# Fitting a minibinder to a streptococcal DUF4352 protein

How do you grip a surface where greasy side chains lie among acids and exposed backbone? That was the problem posed by the loops and strands of this site on a DUF4352 domain-containing protein from Streptococcus. A binder had to cover the nonpolar groups without stranding the polar ones.

Here was the target: MVFDKQAEYTITNVEWTDERNDFDETNPDKVLKVTYNVKNLSDSDLAVGVDIDLFVGGNKMETYPNTNTMGSISPGRSMEGAVQHFGVKGNGKLELEIKPFAAFNEKPAIVAFDAP

And here was the starting minibinder, 94 residues long: SEEEITEEVFEEFMDKLAKFILNFKGEVLDALSKKKKKKARKLIKKRVKLLQKFIYLFTKKFGDSLGEEKAKEIGKILQFLQDVVFELAERLKQ

Computed backbone of the complex, before any changes:
Amino acid sequence: MVFDKQAEYTITNVEWTDERNDFDETNPDKVLKVTYNVKNLSDSDLAVGVDIDLFVGGNKMETYPNTNTMGSISPGRSMEGAVQHFGVKGNGKLELEIKPFAAFNEKPAIVAFDAP
Amino acid sequence: SEEEITEEVFEEFMDKLAKFILNFKGEVLDALSKKKKKKARKLIKKRVKLLQKFIYLFTKKFGDSLGEEKAKEIGKILQFLQDVVFELAERLKQ
């Protein structure tokens, strides 16, 4: 997914994981681990870790507090292997909504995918 | 260039910051329960620095359009972060 003069995102893996945080109280049915690459196409630093949301059956899922990537990418540089976990409840169509942190006025890009 | 901030954009940012801080706390507590003190220390250092940078990037984009009331709300979330860091630092001493 490309946001012109802002960023480029590539989803490289989506998998269910049994990894759990002992202090989490949300008790999701499953935890989805999303792995992605991001390239900063802008001339400003790009925040990573607040740019992807998961929807299941049209409902927004909560982030799950496993080890999640958070970082900043200098102009023209890339980050590979970024990870975001989501607590999944319910069933339905799986969609990622991707939007660069600084693109507040743009619509998110939607990436539909099959359950792993 | 500087953009005008809407209430919706500001509320979304503040919600993301609060959830990030809670997720960060959960990550550190989990690392501590698994006896991974080095991971916990590293998480605290990196997450605090990045959160301050996220706030900087947000405020830089909107500049003076934030106003006094939104600046006070940002101050409250920074205080929340400080409280969480203090709690986690105390647990690391145990």

A script chose replacements and applied each to the incumbent, the best design so far. All structures and effects on binding were computed, and none was tested experimentally.

## 1. Binder position 23

We began in helix 1, with serine in place of Asn23, which rested against the target's Pro65. Predicted binding was weaker than in the incumbent. No reliable bound structure emerged, but serine may have been too short to reach the proline.

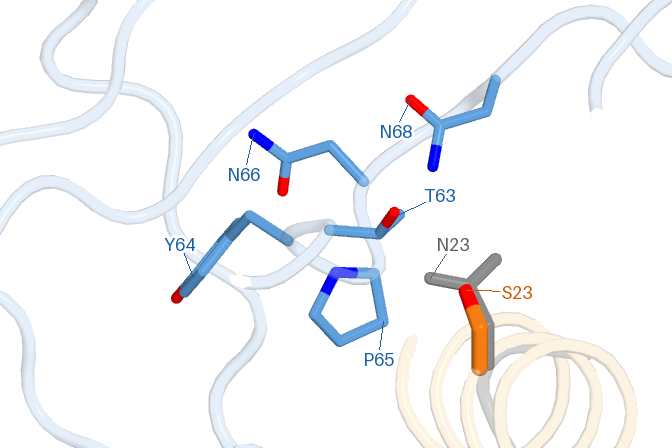
Serine (orange) in place of Asn23 (gray), with target residues including Thr63, Pro65 and Asn68 in blue. In every panel, a dashed line is a polar contact in that particular model; some don't hold up in repeat predictions, and the text doesn't count them.

## 2. Binder position 50

In helix 2 came asparagine in place of Leu50, which touched the target's Met70 and Gly71. This variant looked like a better binder in the model and became the incumbent.

Asparagine kept only Met70. Elsewhere, binder Phe20, Leu51 and Phe58 picked up target Gly49, Met70 and Phe101, respectively, while binder Lys16 and Lys53 lost hydrogen bonds to the target's Val50 backbone and Ser72. Perhaps the smaller side chain let the helices settle differently.

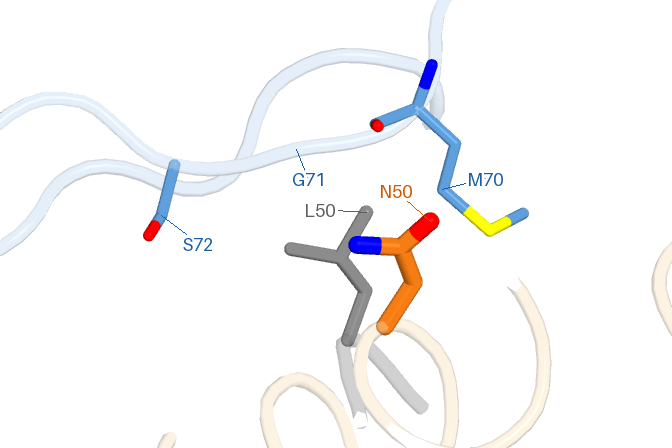
Asparagine in place of Leu50, beside target Met70, Gly71 and Ser72.

## 3. Binder position 54

Next was methionine in place of Phe54, whose ring on helix 2 covered target Ala47, Val50 and Met70. The prediction made this binder far inferior to the incumbent. Its placement was uncertain; a flexible chain probably substituted poorly for a broad, rigid ring.

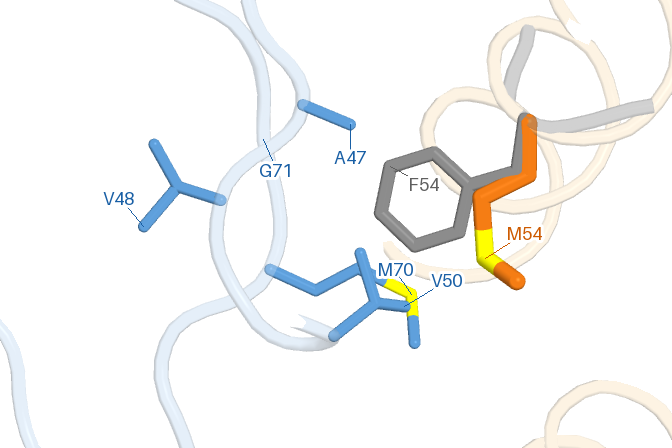
Methionine in place of Phe54, overlaid on the earlier pose near target Ala47, Val50 and Met70.

## 4. Binder position 3

Then came serine in place of Glu3, a loop residue hydrogen-bonded to target Asn105. The expected affinity roughly equaled that of the incumbent, which stayed. Serine only grazed target Phe104 and Asn105, suggesting that the hydrogen bond had been worth little.

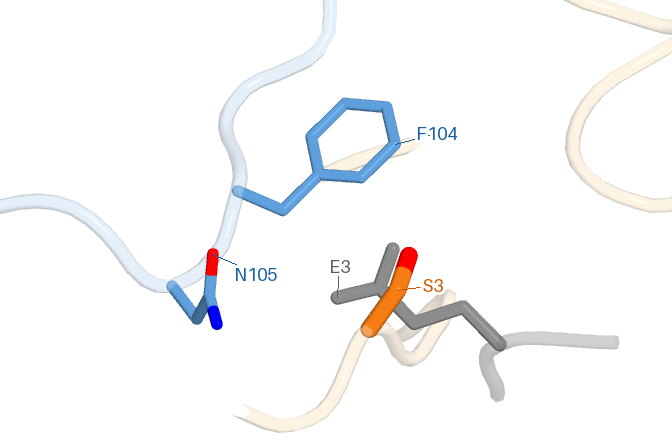
Serine in place of Glu3, beside target Phe104 and Asn105.

## 5. Binder position 51

What about isoleucine in place of Leu51, which leaned from helix 2 onto target Met70? Computed affinity came out about even, so leucine remained. Isoleucine hardly reached the methionine, while binder Lys16 regained its hydrogen bond to the target's Val50 backbone, possibly offsetting the lost packing.

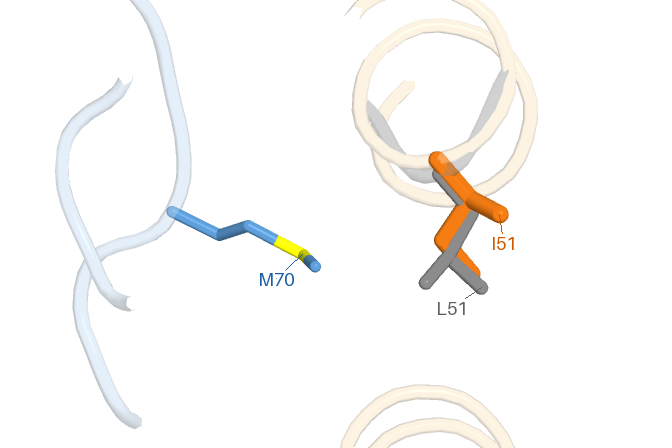
Isoleucine in place of Leu51, beside target Met70.

## 6. Binder position 57

Farther along helix 2 came aspartate in place of Leu57, which lay against target Asp45, Ala47 and Phe101. The predicted outcome was a large loss of affinity. The model gave no dependable complex, but removing nonpolar packing while setting one acid near another was a plausible cause.

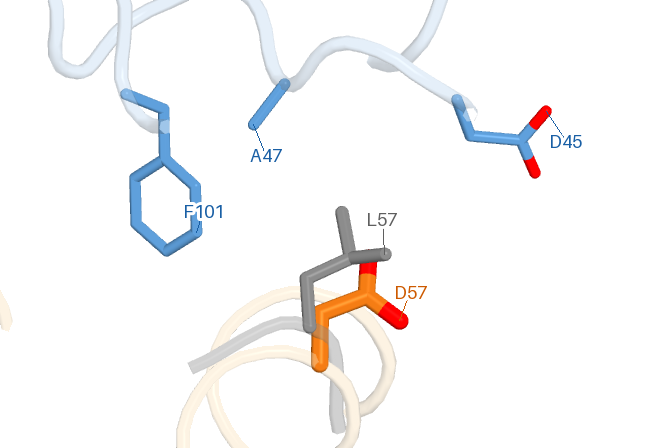
Aspartate in place of Leu57, overlaid on the earlier pose near target Asp45, Ala47 and Phe101.

## 7. Binder position 47

This variant had tyrosine in place of Arg47, a helix 2 residue that touched target Met70 and hydrogen-bonded to the backbone of target Asn68. Modeled binding was about as strong as in the incumbent, and arginine stayed. Tyrosine preserved only the packing, but a new hydrogen bond between binder Glu27 and the target's Thr67 backbone may have compensated.

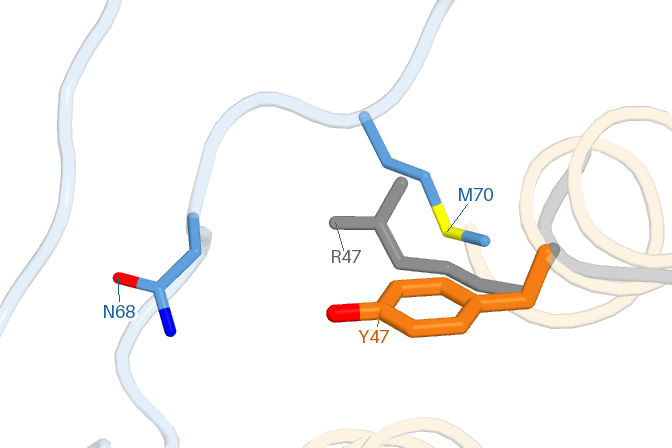
Tyrosine in place of Arg47, beside target Asn68 and Met70.

## 8. Binder position 30

Back on helix 1, we had threonine in place of Asp30. The aspartate touched target Asn21 and hydrogen-bonded to the backbone of target Asp22, close to that residue's own negative charge. The variant looked like a worse binder in the prediction.

Threonine hydrogen-bonded to Asn21 instead. Binder Glu27 lost its bond to the target's Asn68 backbone, although binder Lys16 regained target Val50. Apparently the original contacts outweighed any repulsion between the acids.

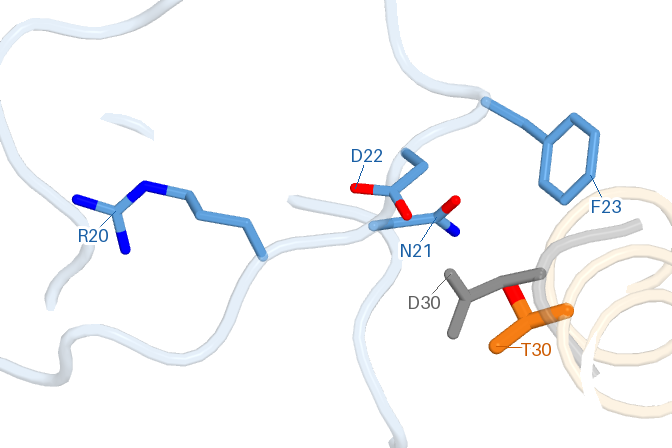
Threonine in place of Asp30, beside target Arg20, Asn21, Asp22 and Phe23.

## 9. Binder position 57

Next came valine in place of Leu57, the neighbor of target Asp45, Ala47 and Phe101. This binder was predicted to be inferior to the incumbent, and its docking was uncertain. Since valine added no charge, leucine's reach probably mattered, with the earlier aspartate paying an extra electrostatic price.

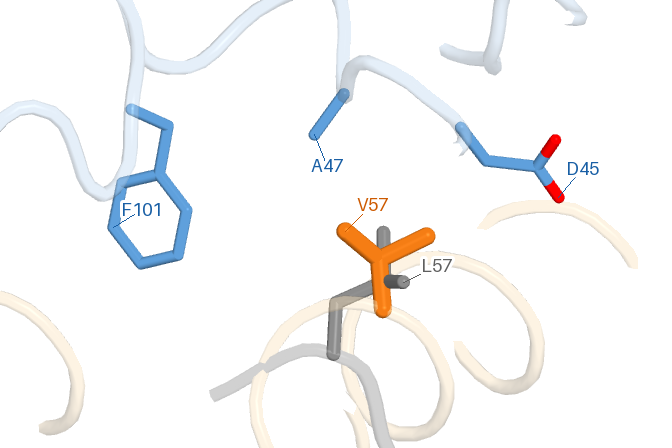
Valine in place of Leu57, beside target Asp45, Ala47 and Phe101.

## 10. Binder position 29

Another variant put tyrosine in place of Leu29, which met target Phe23 from helix 1. Its estimated affinity about matched the incumbent's, so it was not adopted. Tyrosine lay against the same phenylalanine, and its extra bulk seemingly found nothing more to hold.

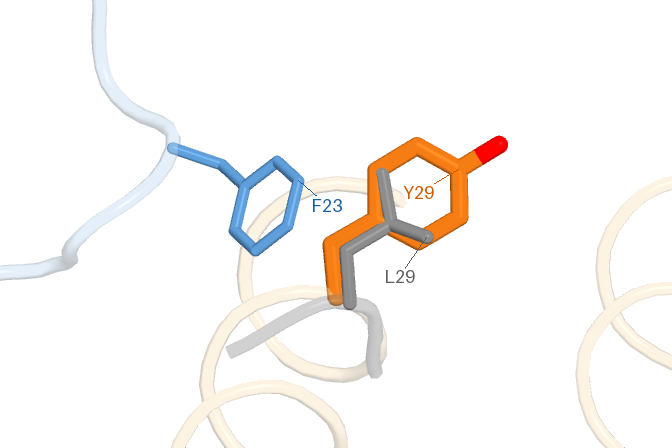
Tyrosine in place of Leu29, beside target Phe23.

## 11. Binder position 53

Then we had glutamine in place of Lys53, which extended from helix 2 to lie against target Asp45 in a salt bridge. Predicted affinity came out behind the incumbent's. The new contacts could not be trusted, but a neutral amide's inability to supply that charge pair was a likely explanation.

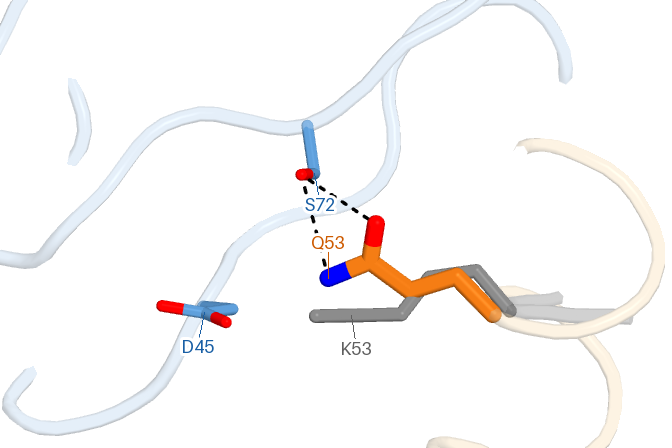
Glutamine in place of Lys53, beside target Asp45 and Ser72.

## 12. Binder position 19

On helix 1 came arginine in place of Lys19, which formed a salt bridge with target Glu62 near the positive target Lys60. The predicted outcome was essentially unchanged affinity, and lysine stayed. Arginine lost the bridge and remained near Lys60; the return of binder Lys16's bond to the target's Val50 backbone may have balanced things.

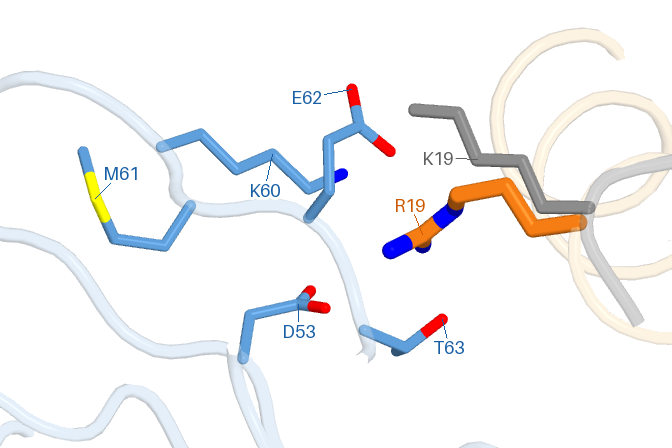
Arginine in place of Lys19, with target residues including Asp53, Lys60 and Glu62.

## 13. Binder position 12

What about lysine in place of Glu12, a helix 1 residue that merely brushed target Lys99? Computed binding was far weaker than in the incumbent, with no convincing bound arrangement. So faint a contact did not explain this, though reversing the charge could have turned longer-range attraction to Lys99 into repulsion.

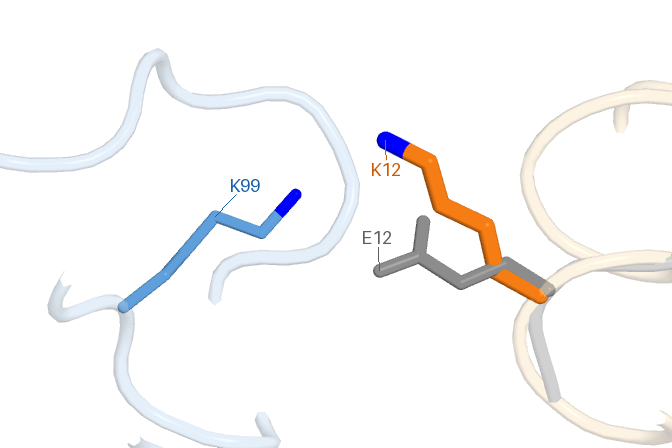
Lysine in place of Glu12, overlaid on the earlier pose near target Lys99.

## 14. Binder position 16

One turn along came valine in place of Lys16, the salt-bridge partner of target Asp53. This looked like a worse binder in the model, which could not position it reliably. Losing the charge pair probably hurt, and valine's poor fit to helices may have contributed.

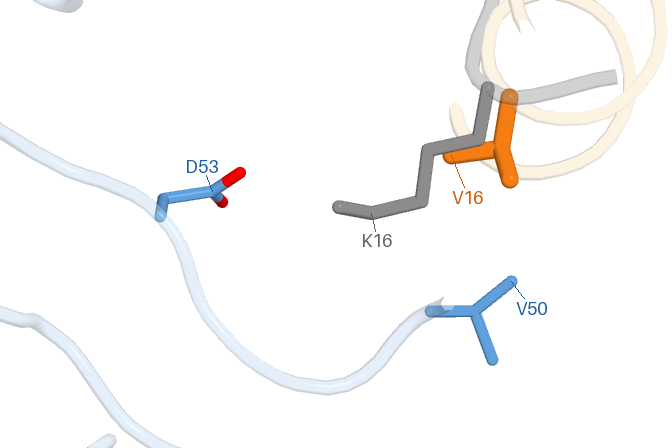
Valine in place of Lys16, beside target Val50 and Asp53.

## 15. Binder position 50

Next was lysine in place of Asn50, which sat against target Met70. The resulting binder was predicted to be far inferior to the incumbent, and its geometry was unresolved. With asparagine ahead of both leucine and lysine, this spot seemed to prefer something compact and uncharged.

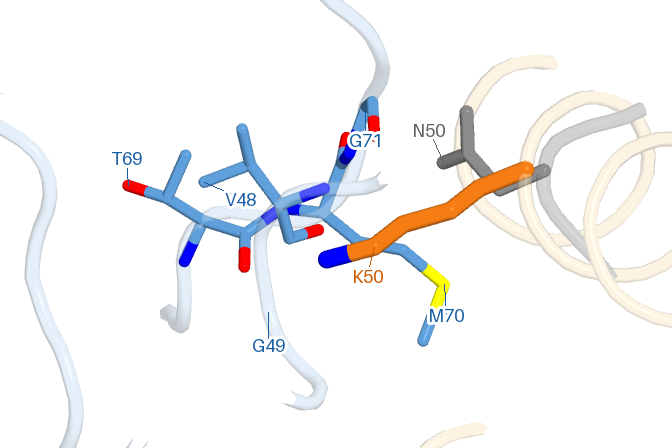
Lysine in place of Asn50, overlaid on the earlier pose near target Gly49, Met70 and Gly71.

## 16. Binder position 54

We then had isoleucine in place of Phe54, the ring over target Ala47, Val50 and Met70. Expected affinity trailed the incumbent's. Isoleucine held only Met70, although hydrogen bonds appeared from binder Lys16 to the target's Val50 backbone and from binder Asn23 to target Asn68. As with methionine, being hydrophobic was apparently insufficient without the ring's breadth.

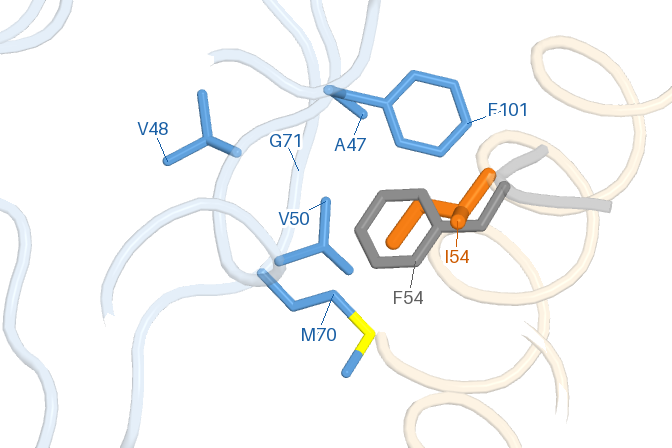
Isoleucine in place of Phe54, with target residues including Ala47, Val50 and Met70.

## 17. Binder position 20

On helix 1 came leucine in place of Phe20, which contacted target Gly49, Val50 and Met70. Predicted affinity came out far ahead, and this variant, still carrying Asn50, became the incumbent.

Leucine retained Val50 and Met70 but gave up Gly49. The contacts alone did not explain the gain; perhaps the smaller side chain relieved crowding while still covering the nonpolar patch.

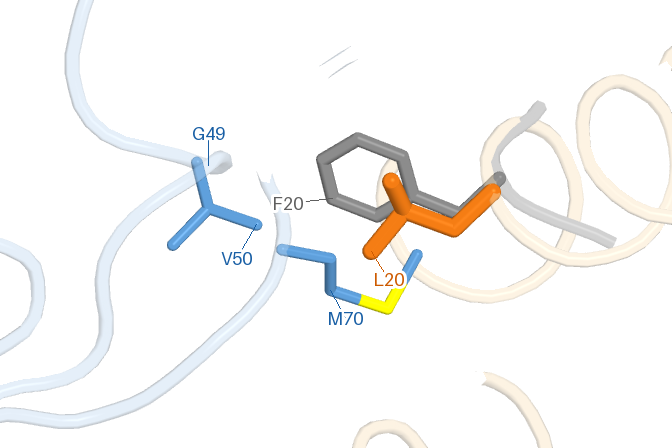
Leucine in place of Phe20, beside target Gly49, Val50 and Met70.

## 18. Binder position 26

In the same helix, we had leucine in place of Gly26, whose backbone hydrogen-bonded to target Asn21. The predicted outcome was a large gain of affinity, making this the new incumbent.

Leucine kept that bond and added packing against target Phe23 and Pro65. Binder Lys16 recovered its hydrogen bond to the target's Val50 backbone, while binder Ser33 lost its own to target Asp22. The side chain probably filled empty space between target loops, and replacing glycine may also have steadied the helix.

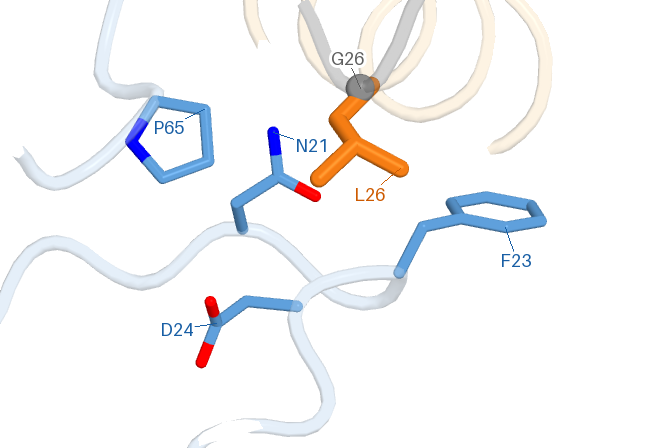
Leucine in place of Gly26, beside target Asn21, Phe23, Asp24 and Pro65.

## 19. Binder position 3

Then came aspartate in place of Glu3, which by now only skimmed target Phe104. Modeled binding was about as strong as in the incumbent, so glutamate remained. Aspartate made no lasting target contact, while binder Leu57 picked up target Phe101. As serine had suggested, this loop position seemed to matter little.

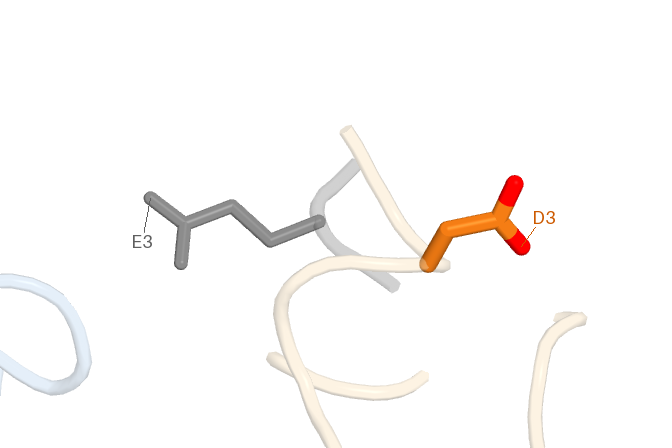
Aspartate in place of Glu3, with the old binder overlaid on the new pose and no target residue close enough to draw.

## What the predictions favored

The best design combined leucine in place of Phe20, leucine in place of Gly26 and asparagine in place of Leu50. It was predicted to bind far better than the starting design, through a confidently modeled interface.

Its sequence was: SEEEITEEVFEEFMDKLAKLILNFKLEVLDALSKKKKKKARKLIKKRVKNLQKFIYLFTKKFGDSLGEEKAKEIGKILQFLQDVVFELAERLKQ

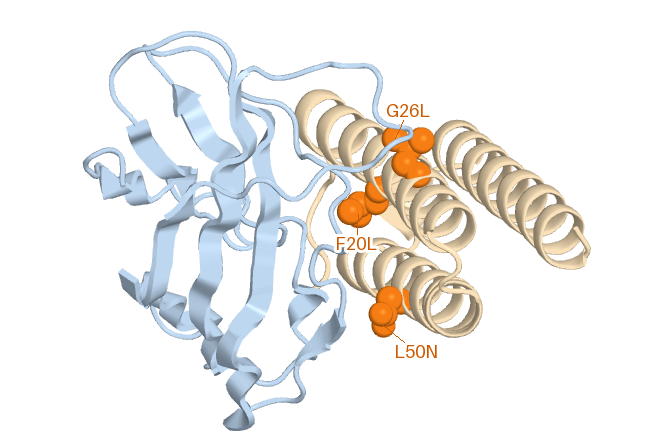
The whole final complex, with the target pale blue, the binder pale orange and the side chains that differ from the start as orange spheres.

So what did this target want? The predictions favored nonpolar side chains sized to their sites. On the binder, that meant Leu20 over target Val50 and Met70, Leu26 against target Phe23 and Pro65, an aromatic ring at 54 and leucine's reach at 57. Binder Val9, Phe13, Phe58 and Phe62 covered the target's Phe101 and Phe104 patch, though none was varied.

Around that packing, they favored binder Lys16 and Lys53 opposite target Asp53 and Asp45, acids at binder positions 12 and 30, and compact, neutral asparagines at 23 and 50. In the final model, binder Asn50 also hydrogen-bonded to the target's Met70 backbone. Binder positions 3, 19, 29, 47 and 51 tolerated the replacements tried.

The predictions argued against shortening the binder's side chains at 23 and 57 or removing its charges at 16, 30 and 53. They argued most strongly against lysine at 12 or 50, methionine at 54 and aspartate at 57.